# Tuning a nanobody against a DUF116 domain

An exposed leucine, set on a strand among polar and charged neighbours, marks the binding site on this DUF116 domain-containing protein from the TACK group. Every structure and outcome here is computed, so the verdicts reflect predicted interface quality and not measured binding.

Target sequence: MPYRFNFDLSAVPRQFFEEILRASYERGIHKRMANKAMYLVRMFKLDELTGLDLQNAITVVEDMLEICIMSEMGRRKFGNAKRKALFLPHCSRKYMDSRCKAIFDESIPSYLCQKCSSDCLIRRAIEIAEERGYDVYVVPGGSCIPKILERGGYDAVVGVACGMELKLASKFLSNIPAQGIPLVKNGCSLTRFDLDSLKRALI

Starting nanobody: QVQLQESGGGLVEAGGSLRLSCLGSGLISSFRLVGWFRQAPGKEREFVASIDWKNGKTNYADSVKGRFTISRDNAKNTVYLQMSSLKPEDTAVYYCAGQGRPSLYVWGQGTQVTVSS

Predicted structure:
């Protein structure tokens, strides 16, 4: 389920992601999730940055923290993985119209990036993942992922999606080590995610 | 498992023509897209042209439109790049690439094209 609201954290300082990661390792964090999320919302003024009411901003940050905790646990199991997959949302493409030369191959399913723009977030993510031995899928929606995993024999998975979708996916993928990178800008198009966080996840 | 091998590169005068070939060690039709990229010294690899193996649709970078033509020969398991009206700025290593599942790209070793003024 996507959020019932849109947000854009693209302008958030780099330190925010560092604080999320640091918090994910704090002893007792499970008992303090909402309080920590509220602290981070106030510290970085995320309700002002996004225009969300305070509770919705806290919900987004709490989900990001939860995904980070789960991802760090999954990351510890990646060292033995032979077949690794990365799932990217097609809506993070620089262009969602004919200026993007990607084609959709329904037999996979996945969009096939032709690397036509040097500053496309999807292209940058693909290039990093290919160098690190990941099979990359650019998907139109999360419903494609079970089909791909059923056929692929993957030992580890990294996924980019909104925090609510990543939480749902984690219950479905409990048998495979997984890491999630939550979107920092959601919506139907021109979504964004933190590339440095993805670089860290792609081990 | 399909490996790609480029040939046909070399030195050519401005205004001249070259034809690059890309031969697969296995069926190139196993890729959905086959294309050409190039990399000049100090620059990132850039898209030149592609052909969708299933339906024959082609795409070109704006910098080569009207001058370069990508084509295929299924019987010879080969993709071609016909380059005409060559300019010094076309000087680069040209790579053939195949794209499909599960990996996004299989790359050839590259062939040097040098266009003298």
């Amino acid at each position: 389920m996507p959020y019932r609201f849109n947000f854009d954290l693209s302008a958030v300082p780099r330190q925010f992601f560092e604080e999320i990661l640091r918090a994910s390792y704090e002893r007792g964090i499970h008992k303090r999730m909402a309080n920590k999320a509220m602290y981070l919302v106030r510290m970085f003024k995320l309700d002002e940055l996004t225009g969300l009411d305070l509770q919705n901003a806290i919900t987004v940050v709490e989900d990001m923290l939860e995904i980070c905790i789960m991802s760090e646990m999954g990351r510890r199991k990646f060292g033995n993985a032979k077949r690794k997959a990365l799932f990217l949302p097609h809506c993070s493409r620089k262009y969602m119209d004919s200026r993007c030369k990607a084609i959709f191959d329904e037999s996979i399913p996945s969009y096939l990036c032709q690397k036509c723009s040097s500053d496309c977030l999807i292209r940058r993510a693909i290039e990093i993942a290919e160098e690190r031995g990941y099979d990359v899928y650019v998907v139109p929606g999360g419903s494609c992922i079970p089909k791909i995993l059923e056929r692929g024999g993957y030992d580890a998975v990294v996924g980019v999606a909104c925090g609510m979708e990543l939480k749902l996916a984690s219950k479905f993928l409990s048998n495979i080590p997984a890491q999630g990178i939550p979107l920092v800008k959601n919506g139907c198009s021109l979504t964004r995610f933190d590339l440095d966080s993805l670089k860290r996840a792609l081990i | 498992q399909v490996q790609l091998q480029e040939s046909g590169g070399g030195l050519v005068e401005a205004g001249g023509s070259l034809r690059l070939s890309c031969l697969g060690s296995g069926l190139i039709s196993s890729f959905r897209l086959v294309g050409w990229f190039r990399q000049a010294p100090g620059k990132e690899r850039e898209f030149v042209a592609s052909i969708d193996w299933k339906n024959g649709k082609t795409n070109y970078a704006d910098s080569v439109k009207g001058r370069f033509t990508i084509s295929r020969d299924n019987a010879k398991n080969t993709v071609y790049l016909q380059m005409s009206s060559l300019k010094p700025e076309d000087t680069a290593v040209y790579y053939c690439a195949g794209q499909g599942r599960p990996s996004l790209y299989v790359w050839g070793q590259g062939t040097q094209v040098t266009v003298s003024s």

Numbering runs sequentially along each chain, without an antibody scheme. That leucine is the target's Leu112, which, along with Ile103, lies against the nanobody's CDR1 residues Arg32 and Leu33. Ser50 in CDR2 hydrogen-bonds to target Gln114, while Gln99 and Tyr105 in CDR3 bond to the backbone of target Cys113.

Each trial alters the reference, meaning the best design so far, and is compared with it. All substitutions are in the nanobody.

## Trial 1: L104P

With L104P in CDR3, predicted affinity increases. Leucine only grazes target Glu130, whereas proline rests against it. The nanobody's Phe37 also gains contact with target Lys115, and its Phe47 and Tyr60 with target Lys101. Proline restricts the backbone, so it may hold the loop in a shape that seats the whole nanobody better. This variant becomes the reference.

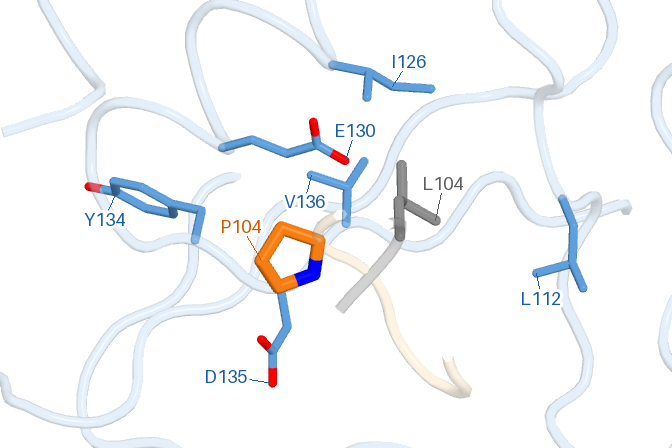
L104P beside target Glu130, Tyr134 and Asp135, with the old side chain gray, the new one orange and target residues blue. Here and below, any dashes link polar atoms that lie close in one sampled model; the text counts only contacts that most of the models share.

## Trial 2: R32D, L33K, P102G

Combining R32D and L33K in CDR1 with P102G in CDR3 makes binding far less likely, by the model. In the reference, Arg32 forms a salt bridge with target Asp105, Leu33 covers target Ile103 and Leu112, and Pro102 meets target Tyr137. The variant cannot be placed reliably. Charge repulsion and lost hydrophobic packing are plausible causes, but no single substitution can be blamed.

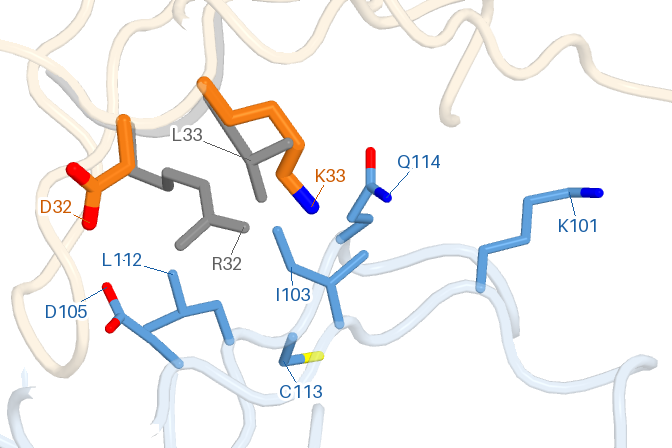
L33K and R32D laid onto the reference pose, near target Ile103, Asp105 and Leu112.

## Trial 3: L33V

L33V in CDR1 is predicted to be harmful. Leucine spans target Ile103, Leu112 and Gln114, but the shorter valine keeps only Ile103. The nanobody's Ser50 also loses its hydrogen bond to Gln114. New contacts, including a salt bridge from nanobody Lys54 to target Glu106, apparently fail to compensate, and Leu33 stays.

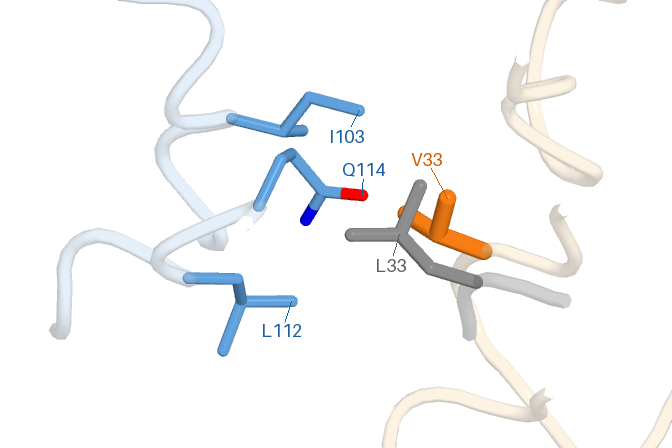
L33V among target Ile103, Leu112 and Gln114.

## Trial 4: P102I

The CDR3 substitution P102I is expected to reduce affinity. Isoleucine keeps proline's contact with target Tyr137 and adds Ile108 and Asp135. Elsewhere, however, the nanobody's Tyr60 loses its backbone hydrogen bond to target Lys101, and its Gln99 comes off target Leu112. Extra local packing may come at the expense of the overall fit.

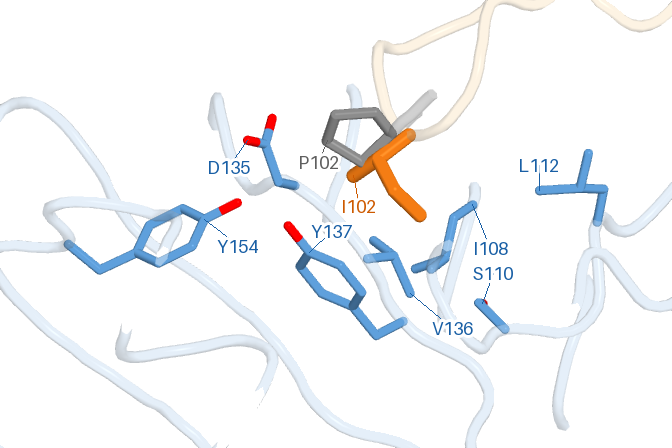
P102I with target Ile108, Asp135 and Tyr137.

## Trial 5: P102V, S103G, P104L

Rewriting CDR3 with P102V, S103G and P104L gives a design that is inferior by the score. Position 102 trades target Tyr137 for Asp135, position 103 remains at the margin, and position 104 loosens against target Glu130. Removing both prolines while adding glycine probably makes the loop more flexible, though the effects cannot be separated.

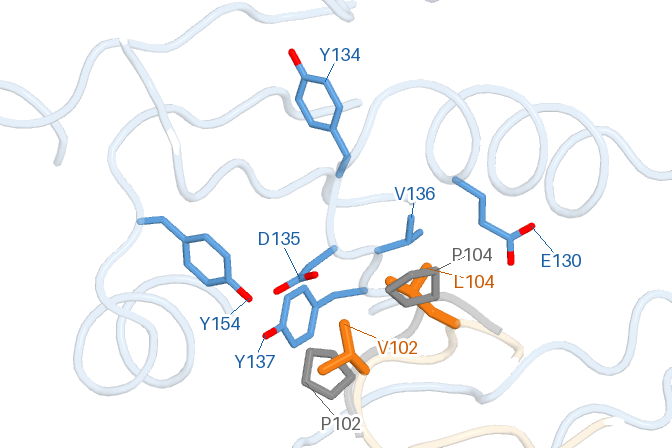
P102V and P104L near target Glu130, Asp135 and Tyr137.

## Trial 6: Q99M, R101I, Y105T

Together, Q99M, R101I and Y105T in CDR3 are expected to enhance affinity. Arg101 pairs with target Asp105 and touches Ile108; isoleucine gives up the salt bridge but nestles among target Ile108, Ser110, Leu112 and Tyr137, a largely hydrophobic patch.

Thr105 exchanges tyrosine's bond to the target's Cys113 backbone for hydrogen bonds to Lys115 and Glu130, and keeps a backbone bond to Glu130. Met99 only brushes target Leu112, where glutamine sits more closely. Better matching of nonpolar and polar surfaces may explain the gain, but the credit belongs to the set. All three substitutions pass into the new reference.

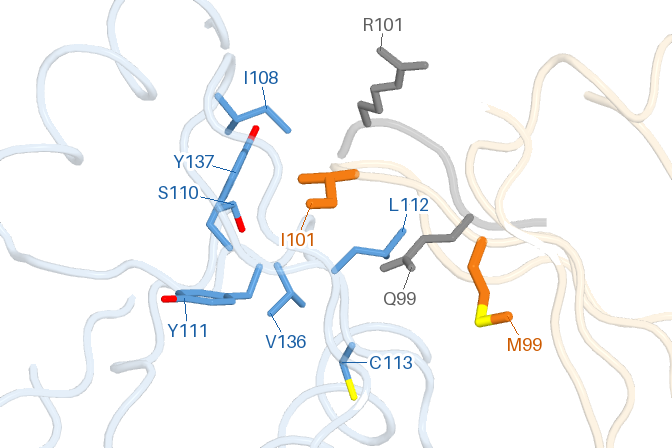
R101I and Q99M with target Ile108, Ser110, Leu112 and Tyr137.

## Trial 7: L33E, G100A, P104L

Predicted affinity decreases sharply with L33E in CDR1 plus G100A and P104L in CDR3. No dependable pose emerges, so the new contacts are unknown. Glutamate brings a charge to where Leu33 covers target Ile103 and Leu112, which is probably costly. Alanine also adds bulk where Gly100 skims Leu112, and the proline against target Glu130 is gone.

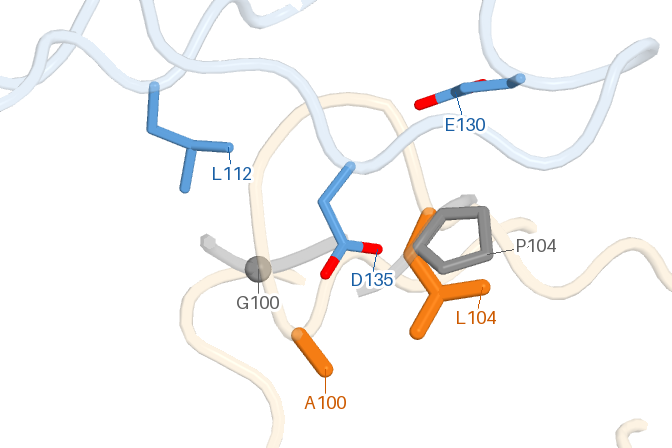
P104L and G100A overlaid on the reference pose, with target Leu112, Glu130 and Asp135.

## Trial 8: L33I, S50Y, I101L

L33I, S50Y and I101L, one in each CDR, are predicted to be very harmful as a group. Ile33 retains leucine's partners. Tyr50 replaces serine's hydrogen bond to target Gln114 with packing against Ile103 and Gln114. Leu101 no longer reaches target Ser110, and neighbouring Pro102 lets go of target Asp135 and Tyr137. The loss could arise in CDR2, CDR3 or several places at once.

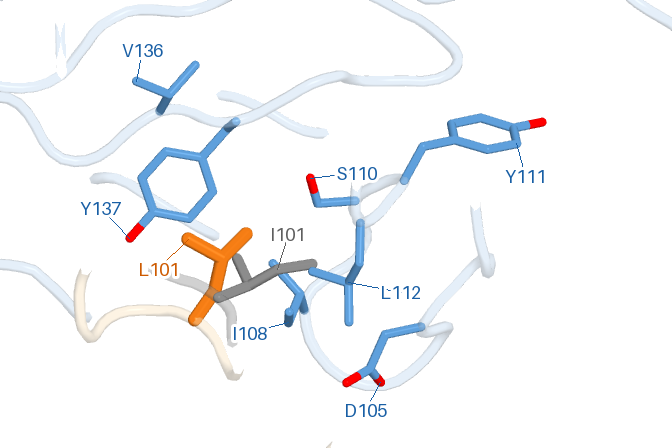
I101L among target Ile108, Ser110, Leu112 and Tyr137.

## Trial 9: P104I

By the model, P104I in CDR3 leaves the nanobody less likely to bind. Isoleucine hardly reaches target Glu130, much like the original leucine. The adjacent Ser103 gains hydrogen bonds to target Glu130 and Val136, yet these do not rescue the design. Proline now outperforms both larger aliphatic residues, suggesting that loop shape matters more here than hydrophobic bulk.

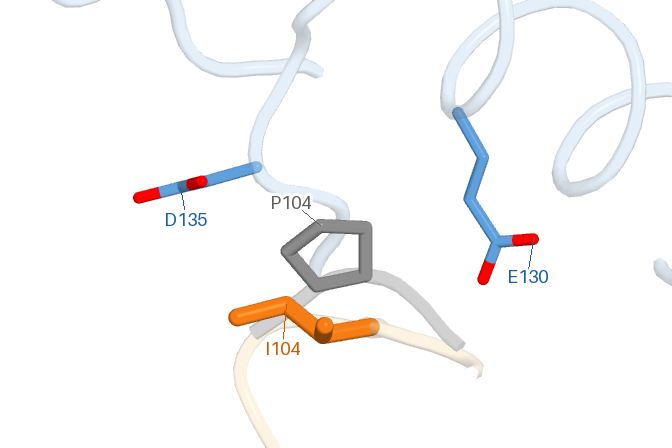
P104I beside target Glu130 and Asp135.

## Trial 10: M99R, G100S, P104L

The CDR3 combination M99R, G100S and P104L is far inferior by the score. Arg99 lies against target Leu112 and bonds to the Cys113 backbone, engaging more closely than methionine. However, Ser100 finds no lasting partner, Leu104 makes only glancing contact with target Glu130, and Thr105 loses its backbone bond to that glutamate. A weakened hold around Glu130 may outweigh the new contacts.

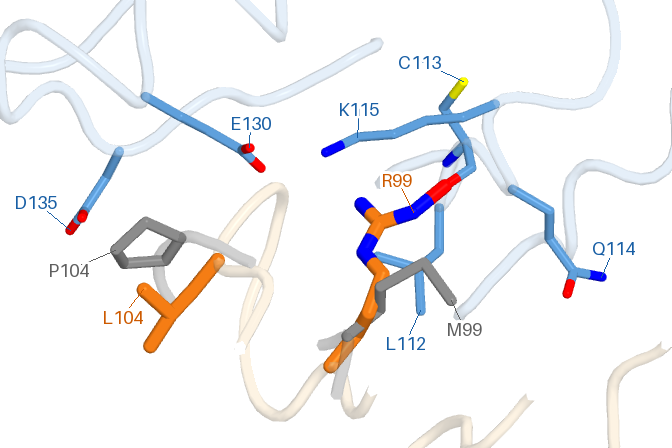
M99R and P104L with target Leu112, Cys113 and Glu130.

## Trial 11: N59S

N59S in CDR2 is predicted to be harmless, with no clear benefit. Asparagine leans on target Lys101, while the smaller serine just skims Lys101 and Gln114. The framework's Phe47 picks up contact with that lysine, perhaps offsetting the loss. The reference keeps Asn59.

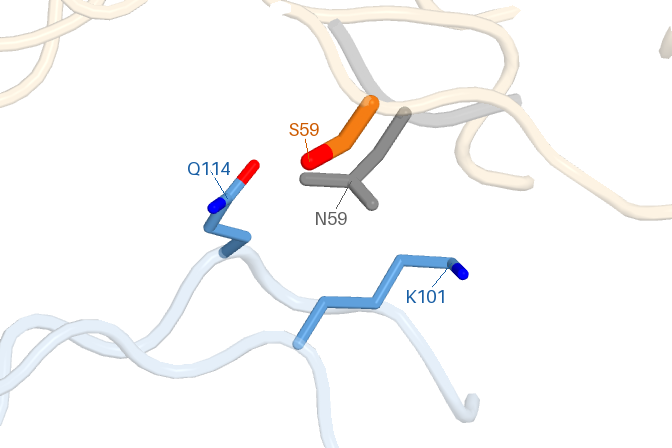
N59S near target Lys101 and Gln114.

## Trial 12: L33V, M99F, I101H

Predicted affinity is essentially unchanged by L33V in CDR1 with M99F and I101H in CDR3. Val33 holds only target Gln114, but Phe99 settles against target Leu112, Gln114 and Lys115, which methionine merely brushes. His101 loses target Tyr137, keeps Ile108 and Leu112, and hydrogen-bonds to Ser110 and the backbones of Tyr111 and Leu112.

Since L33V alone is unfavorable in an earlier reference, the CDR3 pair may be compensating for it. None of the three is carried forward.

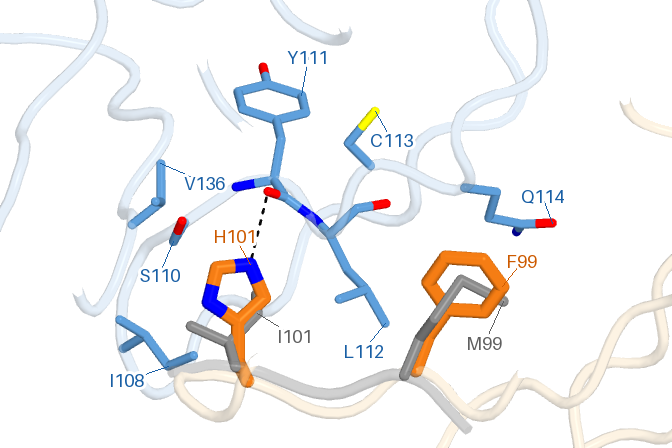
I101H and M99F along target Ser110, Tyr111, Leu112 and Gln114.

## Trial 13: L33P, N59Q, I101N

With L33P, N59Q and I101N across the three CDRs, the model finds binding much less likely. It gives no trustworthy placement from which to read contacts. Leu33 and Ile101 both cover target Leu112 in the reference, so replacing them together plausibly strips the interface of its hydrophobic centre. The effect of lengthening residue 59 near target Lys101 is unresolved.

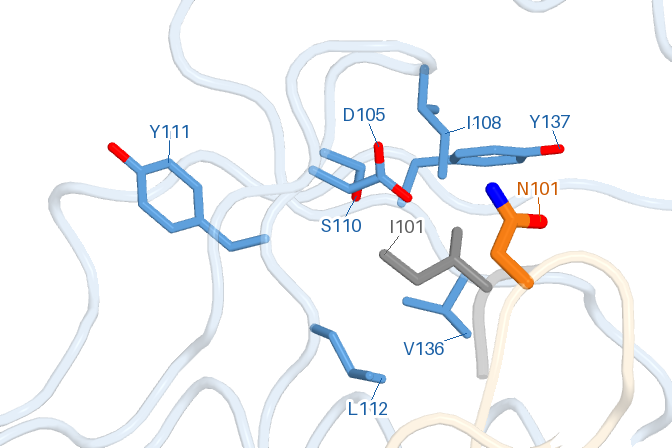
I101N superimposed on the reference pose, among target Ile108, Leu112 and Tyr137.

## Trial 14: S50Y

On its own, S50Y in CDR2 is expected to reduce affinity greatly. Tyrosine contacts target Ile103 and Gln114 and bonds to the Lys101 backbone. However, serine's hydrogen bond to Gln114 disappears, and nanobody Asp52 leaves target Ile103. The ring may be too bulky for this spot, and it could account for much of the loss in trial 8.

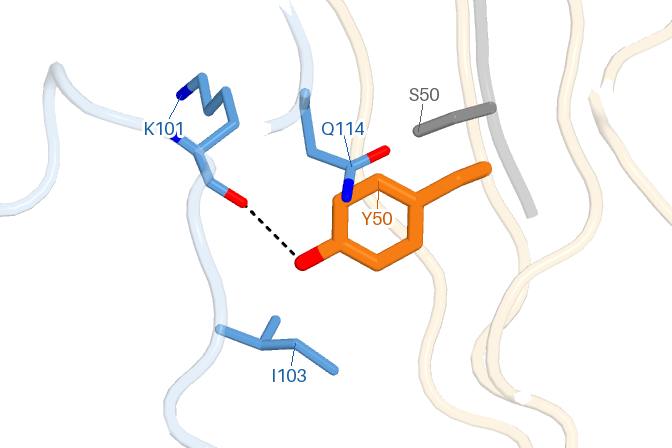
S50Y with target Lys101, Ile103 and Gln114.

## Trial 15: S50D

S50D, at the same CDR2 position, is predicted to be severely harmful. The variant has no convincing bound arrangement, so the fate of the bond to target Gln114 cannot be seen. Aspartate is much smaller than tyrosine, but its charge is costly to bury. Taken together, the results suggest a need for a small, neutral hydrogen-bonding group.

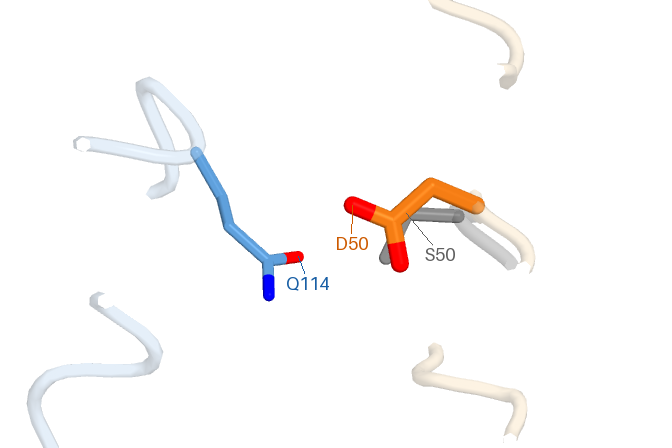
S50D laid onto the reference pose beside target Gln114.

## Trial 16: L33G

Predicted affinity decreases when L33G removes this CDR1 side chain. Glycine scarcely touches target Ile103, Leu112 and Gln114, all of which leucine covers. The nanobody's Arg32 and Met99 gain contact with Ile103 and Leu112 respectively, which may soften the loss without replacing the leucine.

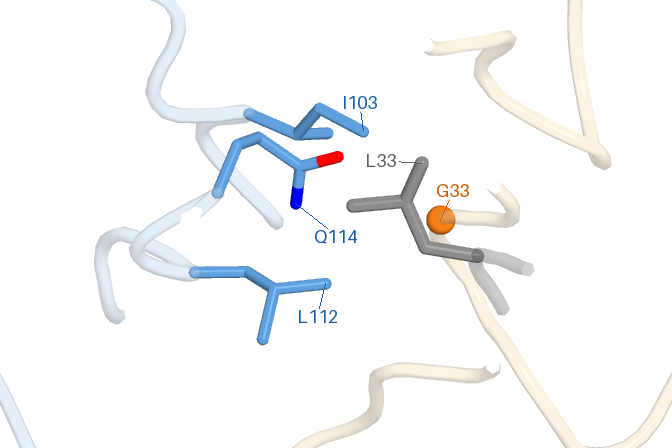
L33G facing target Ile103, Leu112 and Gln114.

## Trial 17: L33Y

L33Y in CDR1 yields a markedly inferior design by the score. Tyrosine meets the same target residues as leucine, and the only contact lost is between nanobody Ile101 and target Ser110. These contacts do not explain so large a drop, although crowding or a buried hydroxyl might.

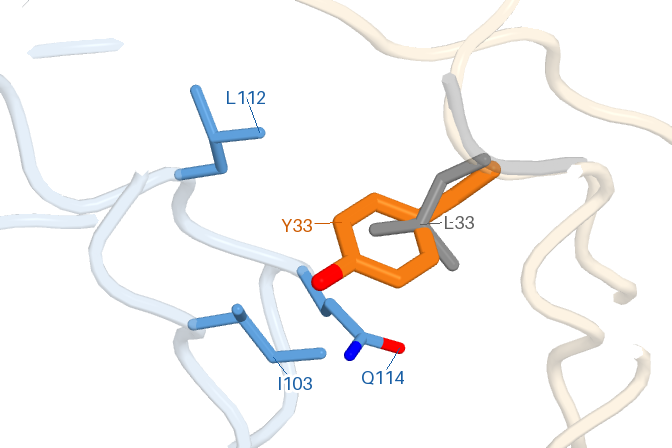
L33Y against target Ile103, Leu112 and Gln114.

## The final design

The best design is the reference established in trial 6, carrying Q99M, R101I, P104 from the L104P substitution, and Y105T. It is far superior to the start by the score, and its interface is predicted with confidence.

Final nanobody: QVQLQESGGGLVEAGGSLRLSCLGSGLISSFRLVGWFRQAPGKEREFVASIDWKNGKTNYADSVKGRFTISRDNAKNTVYLQMSSLKPEDTAVYYCAGMGIPSPTVWGQGTQVTVSS

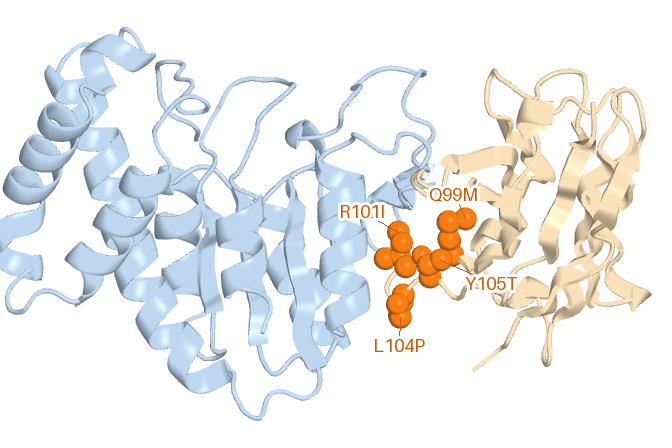
The whole final complex, with the target pale blue, the nanobody pale orange and side chains that differ from the start as orange spheres.

## What this target wants from a binder

The predictions favor well-fitted hydrophobic cover around target Leu112. Nanobody Leu33 provides it on the side of target Ile103, and neither smaller side chains nor tyrosine match it as single substitutions. Nanobody Ile101 covers the side toward target Ile108 and Tyr137, although histidine is tolerated there alongside Phe99 and Val33.

Around this centre, the model prefers small, neutral polar residues: Ser50 for target Gln114, and Thr105, tested only in combination, for target Lys115 and Glu130. It also favors prolines at 102 and 104, against target Tyr137 and Glu130, probably for the shape they give CDR3. Position 59 accepts either asparagine or serine.

The predictions argue against bulk or negative charge at 50 and against replacing either proline. Charge or proline at 33 also looks risky, though that evidence comes only from combined substitutions. Added contacts alone are a poor guide, since several variants gain them while predicted affinity falls.